The target is a DUF4864 domain-containing protein from Burkholderiales.

Target sequence: MKRLLATATLLIGLAGPWWTSAMAVDAITTADAIAIHDAVQLQLEALANDDADRAFELASPEKRMLIGSPDRFLRLIKEQYNPIYRYERAIFSSAEVIDGNAIQIVRVTDENSKVWIAVFWMQEGEDSRWKIDGCQLLETTSVSI

Starting minibinder: QELEFMRRLREQLRDYFRRQLAKKRAENGDDDDDDDDDDDDDEAIIFAMMEKFADRIYEIYQRMQ

Co-folded model of the target and the binder:
Amino acid sequence: MKRLLATATLLIGLAGPWWTSAMAVDAITTADAIAIHDAVQLQLEALANDDADRAFELASPEKRMLIGSPDRFLRLIKEQYNPIYRYERAIFSSAEVIDGNAIQIVRVTDENSKVWIAVFWMQEGEDSRWKIDGCQLLETTSVSI
Amino acid sequence: QELEFMRRLREQLRDYFRRQLAKKRAENGDDDDDDDDDDDDDEAIIFAMMEKFADRIYEIYQRMQ
Repeated sequence: MKRLLATATLLIGLAGPWWTSAMAVDAITTADAIAIHDAVQLQLEALANDDADRAFELASPEKRMLIGSPDRFLRLIKEQYNPIYRYERAIFSSAEVIDGNAIQIVRVTDENSKVWIAVFWMQEGEDSRWKIDGCQLLETTSVSI
Repeated sequence: QELEFMRRLREQLRDYFRRQLAKKRAENGDDDDDDDDDDDDDEAIIFAMMEKFADRIYEIYQRMQ
């Protein structure tokens, strides 16, 4: 009853989690979109080269704190995000803002020819450098890319 | 098959937004105690965000083929 409600609460809930986690943004410039693309591409390249330090550096400060070390980060990716660790092909969408959240989507073909959607949640750092605050992987039903 | 993809997408988004909302409420100090809100309102917020993002992400994916 008093809750409500999308309107009042979500907006009044101070729009909390998605704003805080992603540092809510109204829009991104073309330069921001390029920087987001490059940050994700650099992280994927670092993972492909087993460059744990570089890959860890591209994660947001919050995620770096939670994960604790570059070696632990690389292990997490190998174990739980294998399609982006060992991928054959990656195709990028344009970076977009959805309700204050900057997102980069990548269509990934893994080494077994399965196709995945990787959703990267992006966070702008203090010096206009973009960091990766999260990744969600979803297998598609696409065959043989 | 596309229905299974959307089901998984929605479930992952629901879990993501549930965690984000819980984190925000803990940061503001307005959870844990009985405040005026209840869990039904939070679930409605999570559902609305889940649906908005699922629809948009699916659109982006379809453009990528």

Every structure and every effect on binding here comes from calculation, not from experiment.

## Mutant 1: positions 5, 9 and 53

We begin with Phe5Tyr, Leu9His and Phe53Leu in the binder. Phe5 rests against the target's Ile117, Leu138 and Thr140, Leu9 against its Leu138, and Phe53 against its Ile98, Asp99, Asn101, Ile103 and Trp121.

Computed binding goes down sharply, and the starting design remains the incumbent. The mutant cannot be placed reliably on the target. Adding polar groups to a greasy interface while shrinking Phe53 may be too much, but we cannot single out one edit.

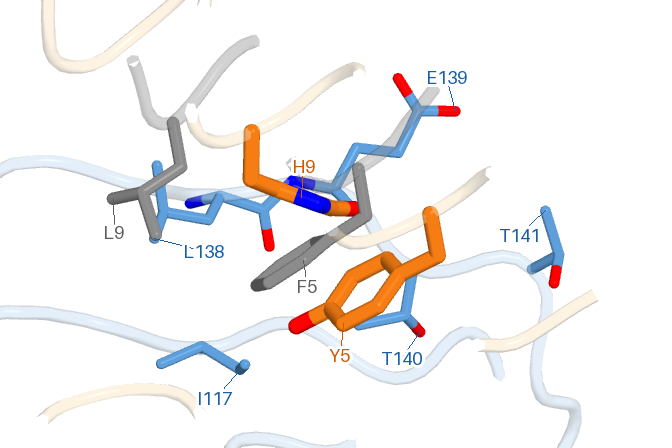
Phe5Tyr and Leu9His near target Ile117, Leu138 and Thr140, with old side chains gray, new ones orange and target residues blue. The close-ups each come from a single predicted structure, whose polar contacts are dashed; the text follows the consensus of the predictions, so the two can differ.

## Mutant 2: positions 5, 16 and 53

Now take Phe5Met, Tyr16Asn and Phe53Met. We have met both phenylalanines, and Tyr16 lies against target Trp121.

Computed binding is essentially unchanged, so the incumbent stays. Met5 gives up target Ile117, Met53 gives up Asp99, and Asn16 only grazes Trp121 and Gln136. The binder moves, and its Gln12 trades its backbone hydrogen bonds for a side-chain bond to target Gln136. Flexible, nonpolar methionine can apparently stand in for either ring.

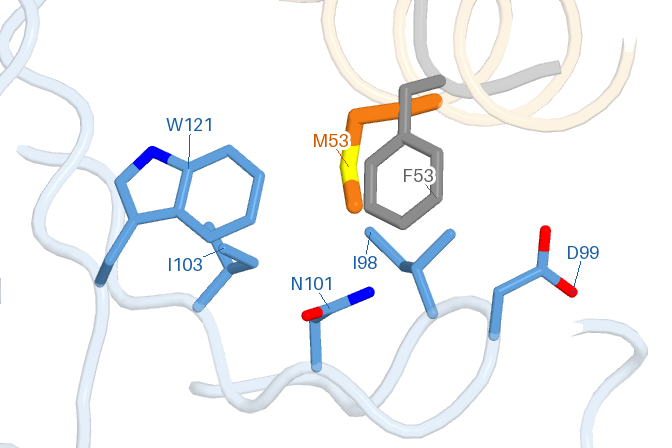
Phe53Met among target Ile98, Asp99, Asn101, Ile103 and Trp121.

## Mutant 3: position 57

Ile57Leu changes a second-helix residue that sits on the target's strand residues Ile105 and Val119.

This mutant is predicted to bind far more weakly and is dropped. Leu57 touches target Ile98 and Ile105 but leaves Val119. The binder resettles, its Met64 loses target Ile91, and its Lys23 approaches the like-charged target Lys63. Since the two side chains are isomers, the position of the branch probably matters.

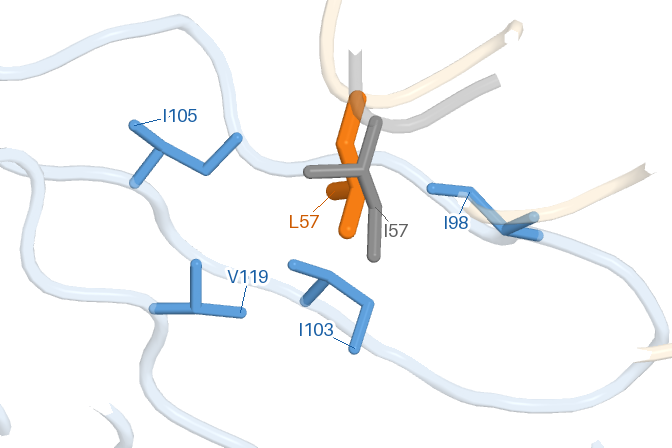
Ile57Leu beside target Ile98, Ile103, Ile105 and Val119.

## Mutant 4: position 37

Asp37Tyr replaces a second-helix residue that has no lasting contact with the target.

The calculation is indifferent, and we keep the incumbent. Tyr37 finds no partner either, although the binder moves and its Tyr16 reaches target Gln136. A large ring presumably needs a surface to lie on.

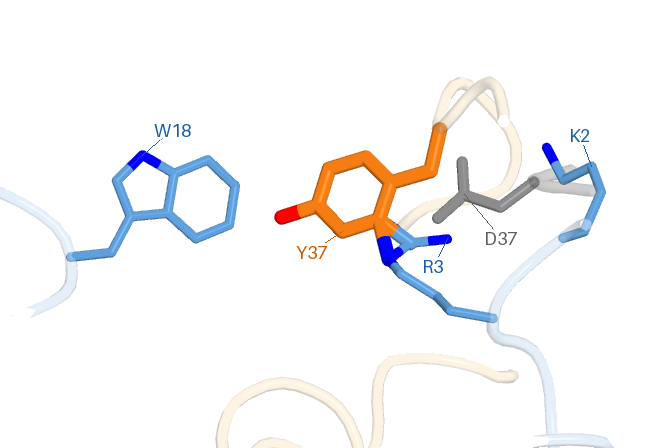
Asp37Tyr with target Lys2, Arg3 and Trp18.

## Mutant 5: position 12

Next is Gln12Val, in the first helix. Gln12 touches target Gln136 and Leu138, and makes hydrogen bonds involving backbone atoms with Gln136 and Leu137.

Computed binding goes up, and this mutant becomes the incumbent. Val12 keeps the contacts with target Gln136 and Leu138 without the hydrogen bonds. A compact nonpolar group may suit Leu138 better than an amide, which must shed water to be buried.

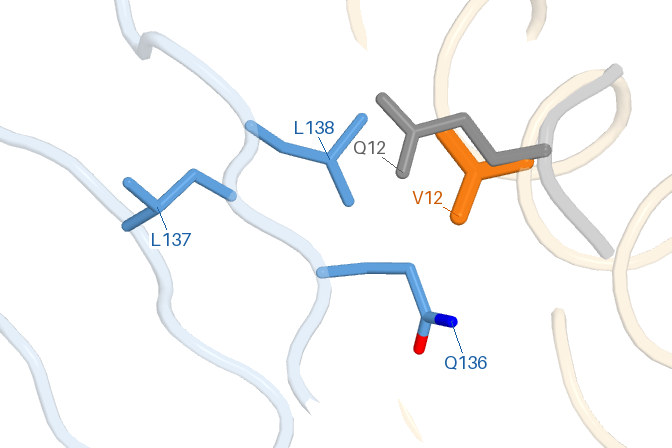
Gln12Val against target Gln136, Leu137 and Leu138.

## Mutant 6: positions 2, 21 and 61

To that design we add Glu2Asp, Leu21Ala and Tyr61Val. Neither Glu2 nor Leu21 engages the target consistently, while Tyr61 lies on target Ile117 and Thr140.

The combination is favored by the calculation, and all three edits join the incumbent. Asp2 hydrogen-bonds to target Thr141, Val61 retains Ile117, and Ala21 meets Trp18. The binder's Ile46 also reaches that tryptophan, Asp42 hydrogen-bonds to it, and Lys24 bonds to the backbone of target Gly16. The smaller alanine may make room for this target loop, though the credit belongs to the edits as a group.

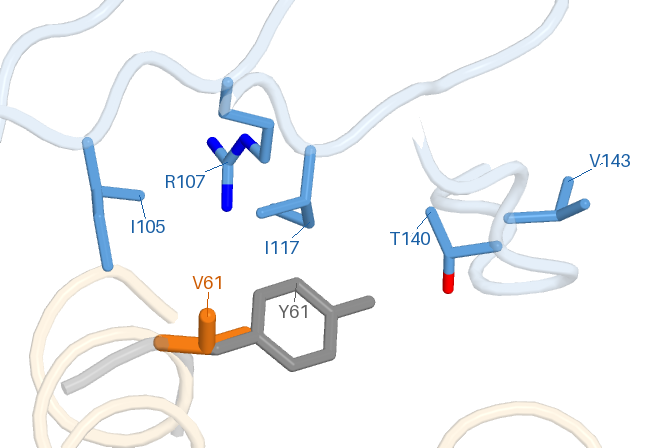
Tyr61Val near target Ile105, Arg107, Ile117 and Thr140.

## Mutant 7: position 8

Arg8Lys alters a first-helix residue that hydrogen-bonds to the backbone of target Glu139.

Computed binding holds steady, and the edit is not kept. Lys8 loses the bond and merely brushes target Leu138, suggesting that the bond contributes little.

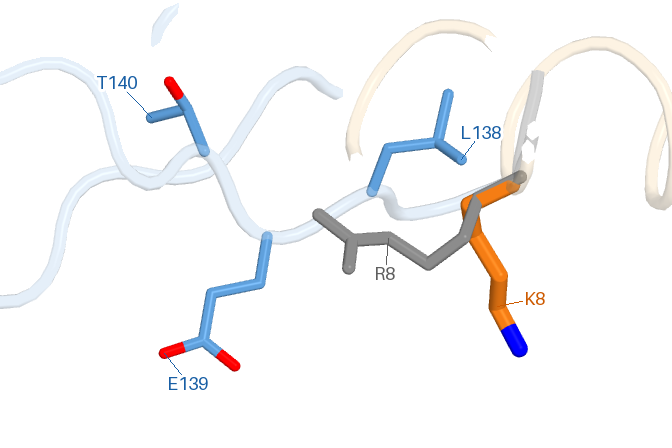
Arg8Lys beside target Leu138, Glu139 and Thr140.

## Mutant 8: positions 41, 42 and 58

Here we have Asp41Glu, Asp42Val and Tyr58Phe. Of the old residues, only Asp42 has a regular partner, hydrogen-bonding to target Trp18.

The calculation shows no clear preference, so the incumbent stands. Glu41 grazes target Leu4, while Val42 and Phe58 hold no contact. Binder Phe17 also leaves target Trp18, and Lys24 loses its bond to Gly16. The hydrogen bonds to this loop seem dispensable.

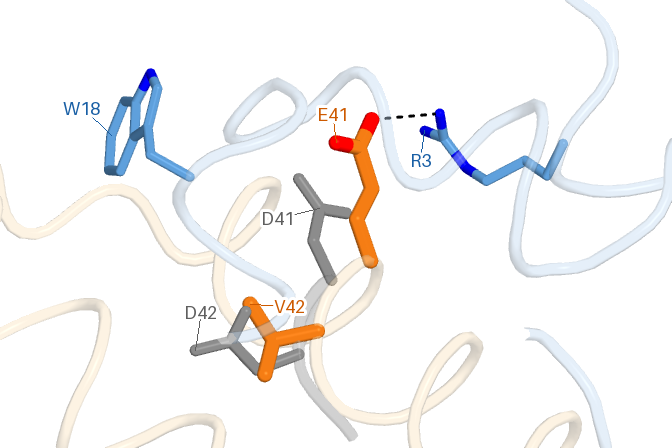
Asp41Glu and Asp42Val with target Arg3 and Trp18.

## Mutant 9: position 1

Gln1Ser shortens the binder's first residue, which has no settled contact with the target.

Predicted binding hardly moves, and Gln1 stays. Ser1 just skims target Thr141, probably too lightly to matter at a chain end.

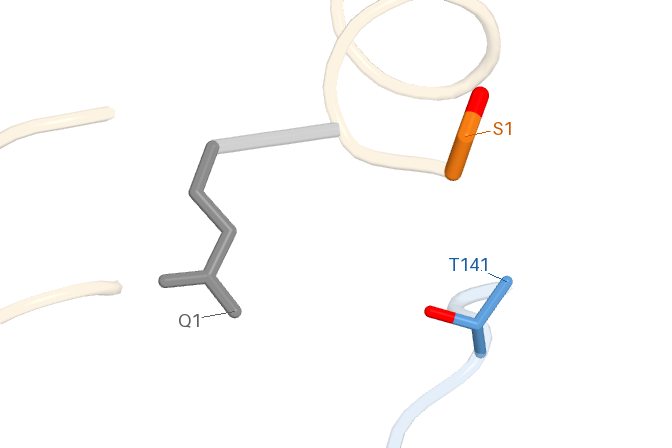
Gln1Ser near target Thr141, with the old binder overlaid on the new pose.

## Mutant 10: positions 9, 16 and 46

Consider Leu9Ile, Tyr16Trp and Ile46Leu. The old residues touch target Leu138, Trp121 and Trp18, respectively.

The mutant is strongly disfavored by the calculation and discarded. Ile9 keeps target Leu138, and Trp16 touches Trp121 and Gln136, but Leu46 leaves Trp18, as do binder Phe17, Gln20 and Ala21. Losing hold of that tryptophan is a plausible cause, although any of the edits could be responsible.

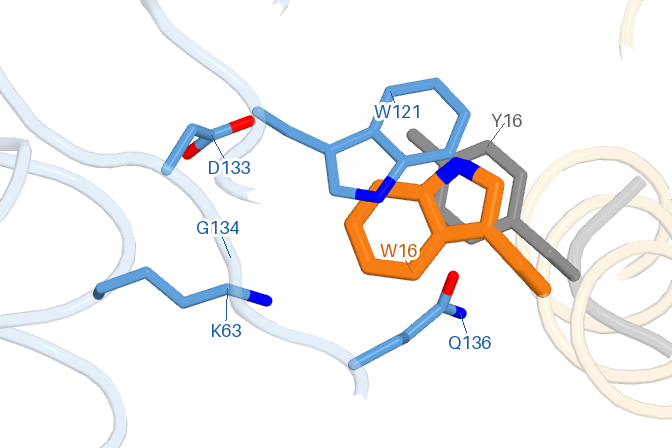
Tyr16Trp near target Lys63, Trp121 and Gln136, with the old binder overlaid on the new pose.

## Mutant 11: position 55

Asp55Gln removes a charge from a second-helix position that does not engage the target.

We see no real change in computed binding and pass over the edit. Gln55 is equally uninvolved, which probably explains the result, although binder Phe17 slips off target Trp121.

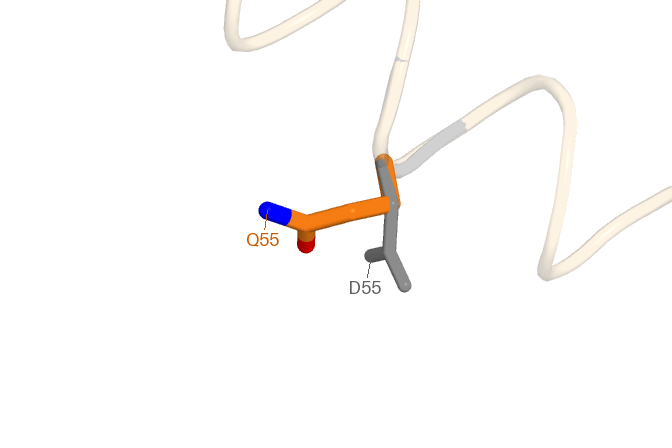
Asp55Gln, with no target residue near enough to show.

## Mutant 12: positions 30, 41 and 44

Asp30Leu falls in the binder's connecting loop, and Asp41Glu and Ala44Arg in its second helix. None of the old residues holds a target contact.

Computed binding stays level, and the incumbent continues. The new side chains also lack partners, and binder Phe17 again loses target Trp121. Charge at these positions appears to matter little.

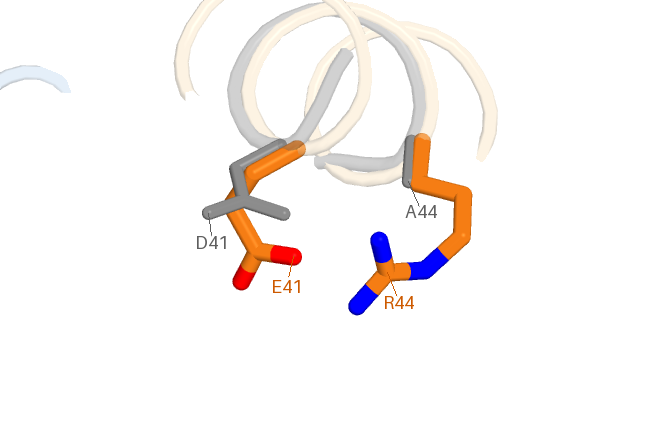
Asp41Glu and Ala44Arg, with no target residue in drawing range.

## Mutant 13: position 30

Now Asp30Leu comes alone, at the same unengaged loop position.

It is neither favored nor disfavored, and is left behind. Leu30 stays clear of the target, so the previous result probably hid no large effect from this edit.

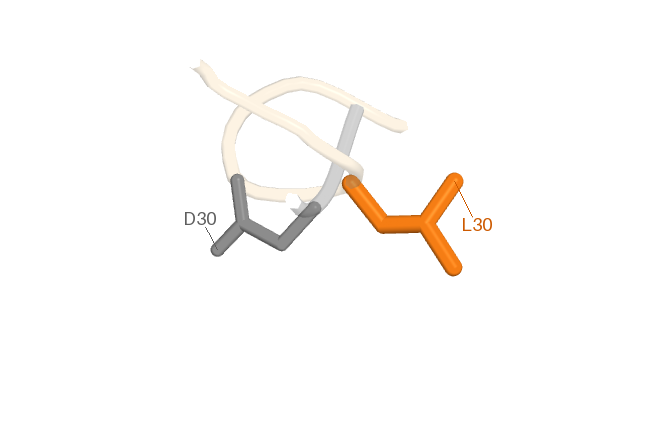
Asp30Leu, too far from the target for any of its residues to appear.

## Mutant 14: position 60

Ile60Val trims a second-helix side chain that lies on target Glu96 and Ile105.

The mutant is predicted to bind much like the incumbent, which we retain. Val60 keeps both partners, while binder Lys52 gains target Ile98 and Phe53 loses Asp99. The smaller branched residue seems to cover this spot adequately.

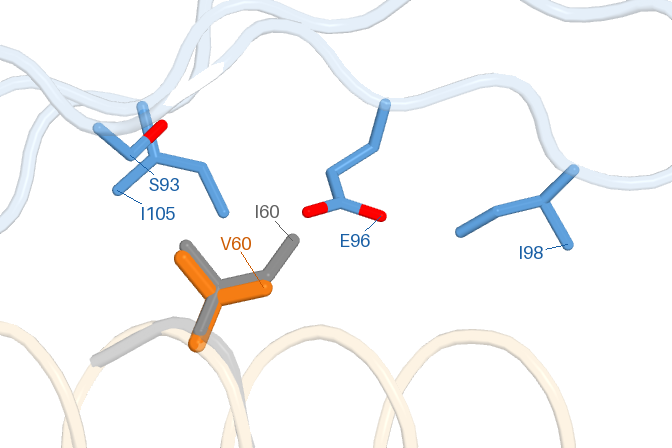
Ile60Val beside target Ser93, Glu96, Ile98 and Ile105.

## Mutant 15: positions 24, 39 and 46

We turn to Lys24Ala, Asp39Ile and Ile46Val. Lys24 bonds to the backbone of target Gly16, both Lys24 and Ile46 touch target Trp18, and Asp39 has no regular partner.

Computed binding is little affected, and nothing carries forward. Ala24 and Val46 both still touch the tryptophan, and Ile39 remains unengaged. Nonpolar contact with that ring may count for more than the lost hydrogen bond.

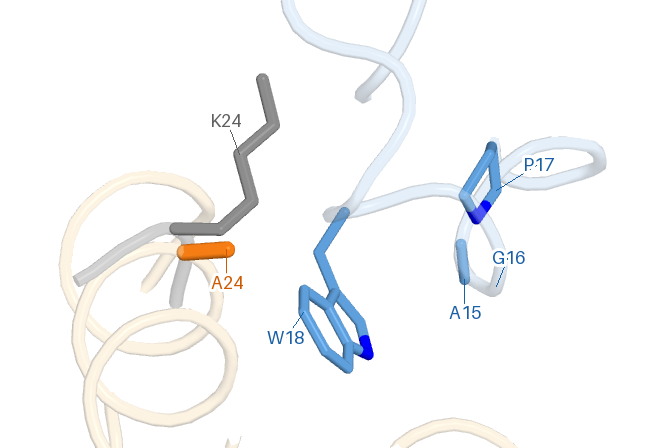
Lys24Ala next to target Ala15, Gly16, Pro17 and Trp18.

## Mutant 16: positions 18, 21 and 49

These edits are Arg18Lys, Ala21Leu and Met49Leu. Binder Arg18 has no stable contact, Ala21 touches target Trp18, and Met49 touches target Asp99.

The calculation finds little difference, leaving the incumbent in place. Lys18 stays unengaged, and both leucines only skim the old partners. Binder Asp42 and Ile46 lose target Trp18, and Lys24 loses Gly16. This fits the idea that alanine makes room for the loop, but warns us against crediting it with the earlier gain.

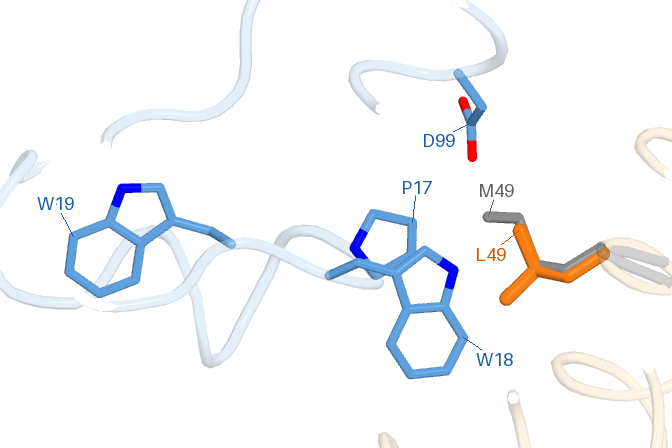
Met49Leu near target Pro17, Trp18, Trp19 and Asp99.

## Mutant 17: position 56

Arg56Lys changes a residue that forms a salt bridge with target Glu96 and leans on target Ile98.

Predicted binding is much the same, so Arg56 remains. Lys56 keeps the Ile98 contact but not the salt bridge. Binder Arg63 also pairs with Glu96, which may cushion the loss.

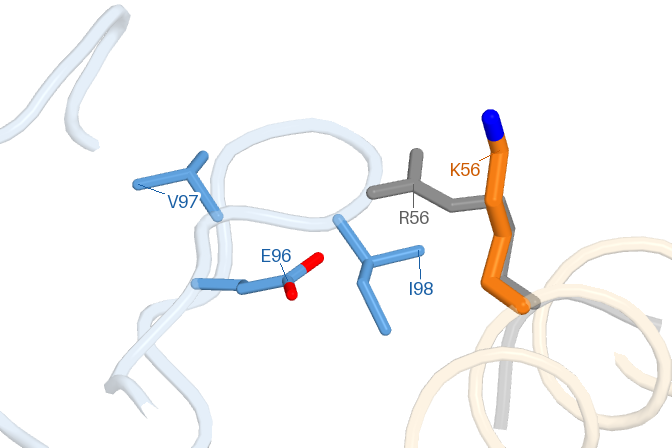
Arg56Lys beside target Glu96, Val97 and Ile98.

## Mutant 18: position 46

Ile46Met revisits the second-helix residue that rests against target Trp18.

Computed binding goes down, and we keep the incumbent. Met46 fails to hold the tryptophan, binder Gln20 loses it too, Lys24 loses target Gly16, and Phe17 loses target Trp121. Isoleucine and valine maintain the contact where leucine and methionine do not, suggesting that branching close to the backbone suits this site.

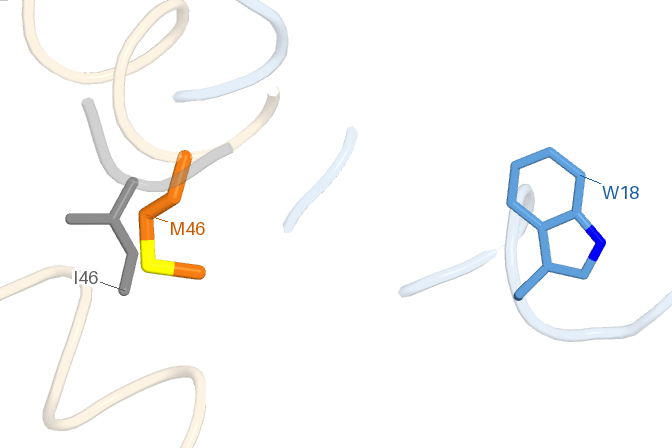
Ile46Met with target Trp18.

## Mutant 19: position 13

Leu13Ile reshapes a first-helix side chain in contact with target Trp121.

Computed binding shows no clear shift, and the edit is set aside. Ile13 still touches Trp121. Binder Val12 gains a backbone hydrogen bond to target Gln136 and Phe17 reaches Asn101, but Arg19 nears the like-charged target Lys63. Binder Lys24, Phe53 and Ile57 lose target Gly16, Asp99 and Val119, respectively. These changes may roughly cancel.

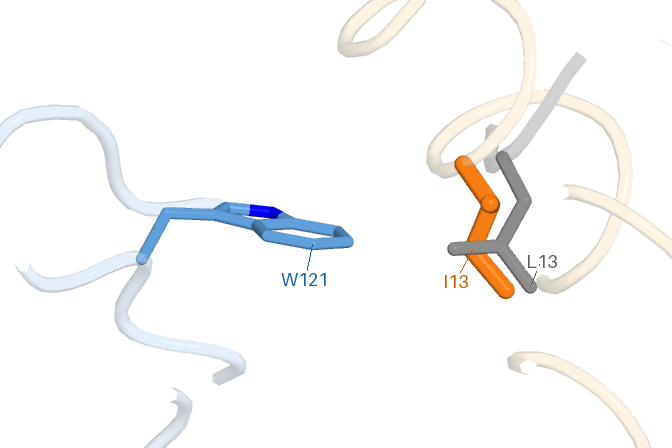
Leu13Ile against target Trp121.

## The design and its target

The best design is mutant 6, carrying Glu2Asp, Gln12Val, Leu21Ala and Tyr61Val. It is predicted to bind far more tightly than the start, with a confidently modelled interface.

Final sequence: QDLEFMRRLREVLRDYFRRQAAKKRAENGDDDDDDDDDDDDDEAIIFAMMEKFADRIYEIVQRMQ

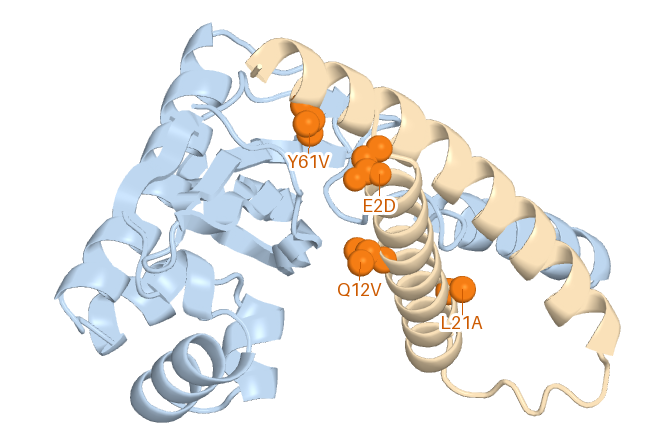
The whole final complex, with the target pale blue, the binder pale orange and side chains that differ from the start as orange spheres.

So what does this target want? The predictions favor nonpolar side chains across its strands. Binder Phe5, Leu9 and Val12 cover target Leu138, while Leu13, Tyr16, Phe17 and Phe53 gather around target Trp121. Binder Ile57, Ile60, Val61 and Met64 continue over target Ile105, Ile117, Val119 and their neighbors. Valine is favored over glutamine at binder position 12. Isoleucine at 13 and valine at 60 are tolerated, as is methionine at 5 and 53 within a combined mutant.

The target's Trp18 loop offers another foothold, where the predictions favor isoleucine or valine at binder position 46. Around the edges, binder Lys23, Lys52, Arg56 and Arg63 meet target Glu62, Asp99 and Glu96, although the Arg56 bridge and several hydrogen bonds can go at little computed cost.

The predictions argue against leucine at binder position 57 and methionine at 46. Both mutants that replace Leu9 also fare very poorly, though each carries other edits, and edits away from the interface bring no computed gain by themselves. Above all, the calculation favors nonpolar side chains of the fitting shape, since even a swap between isomers can cost a great deal.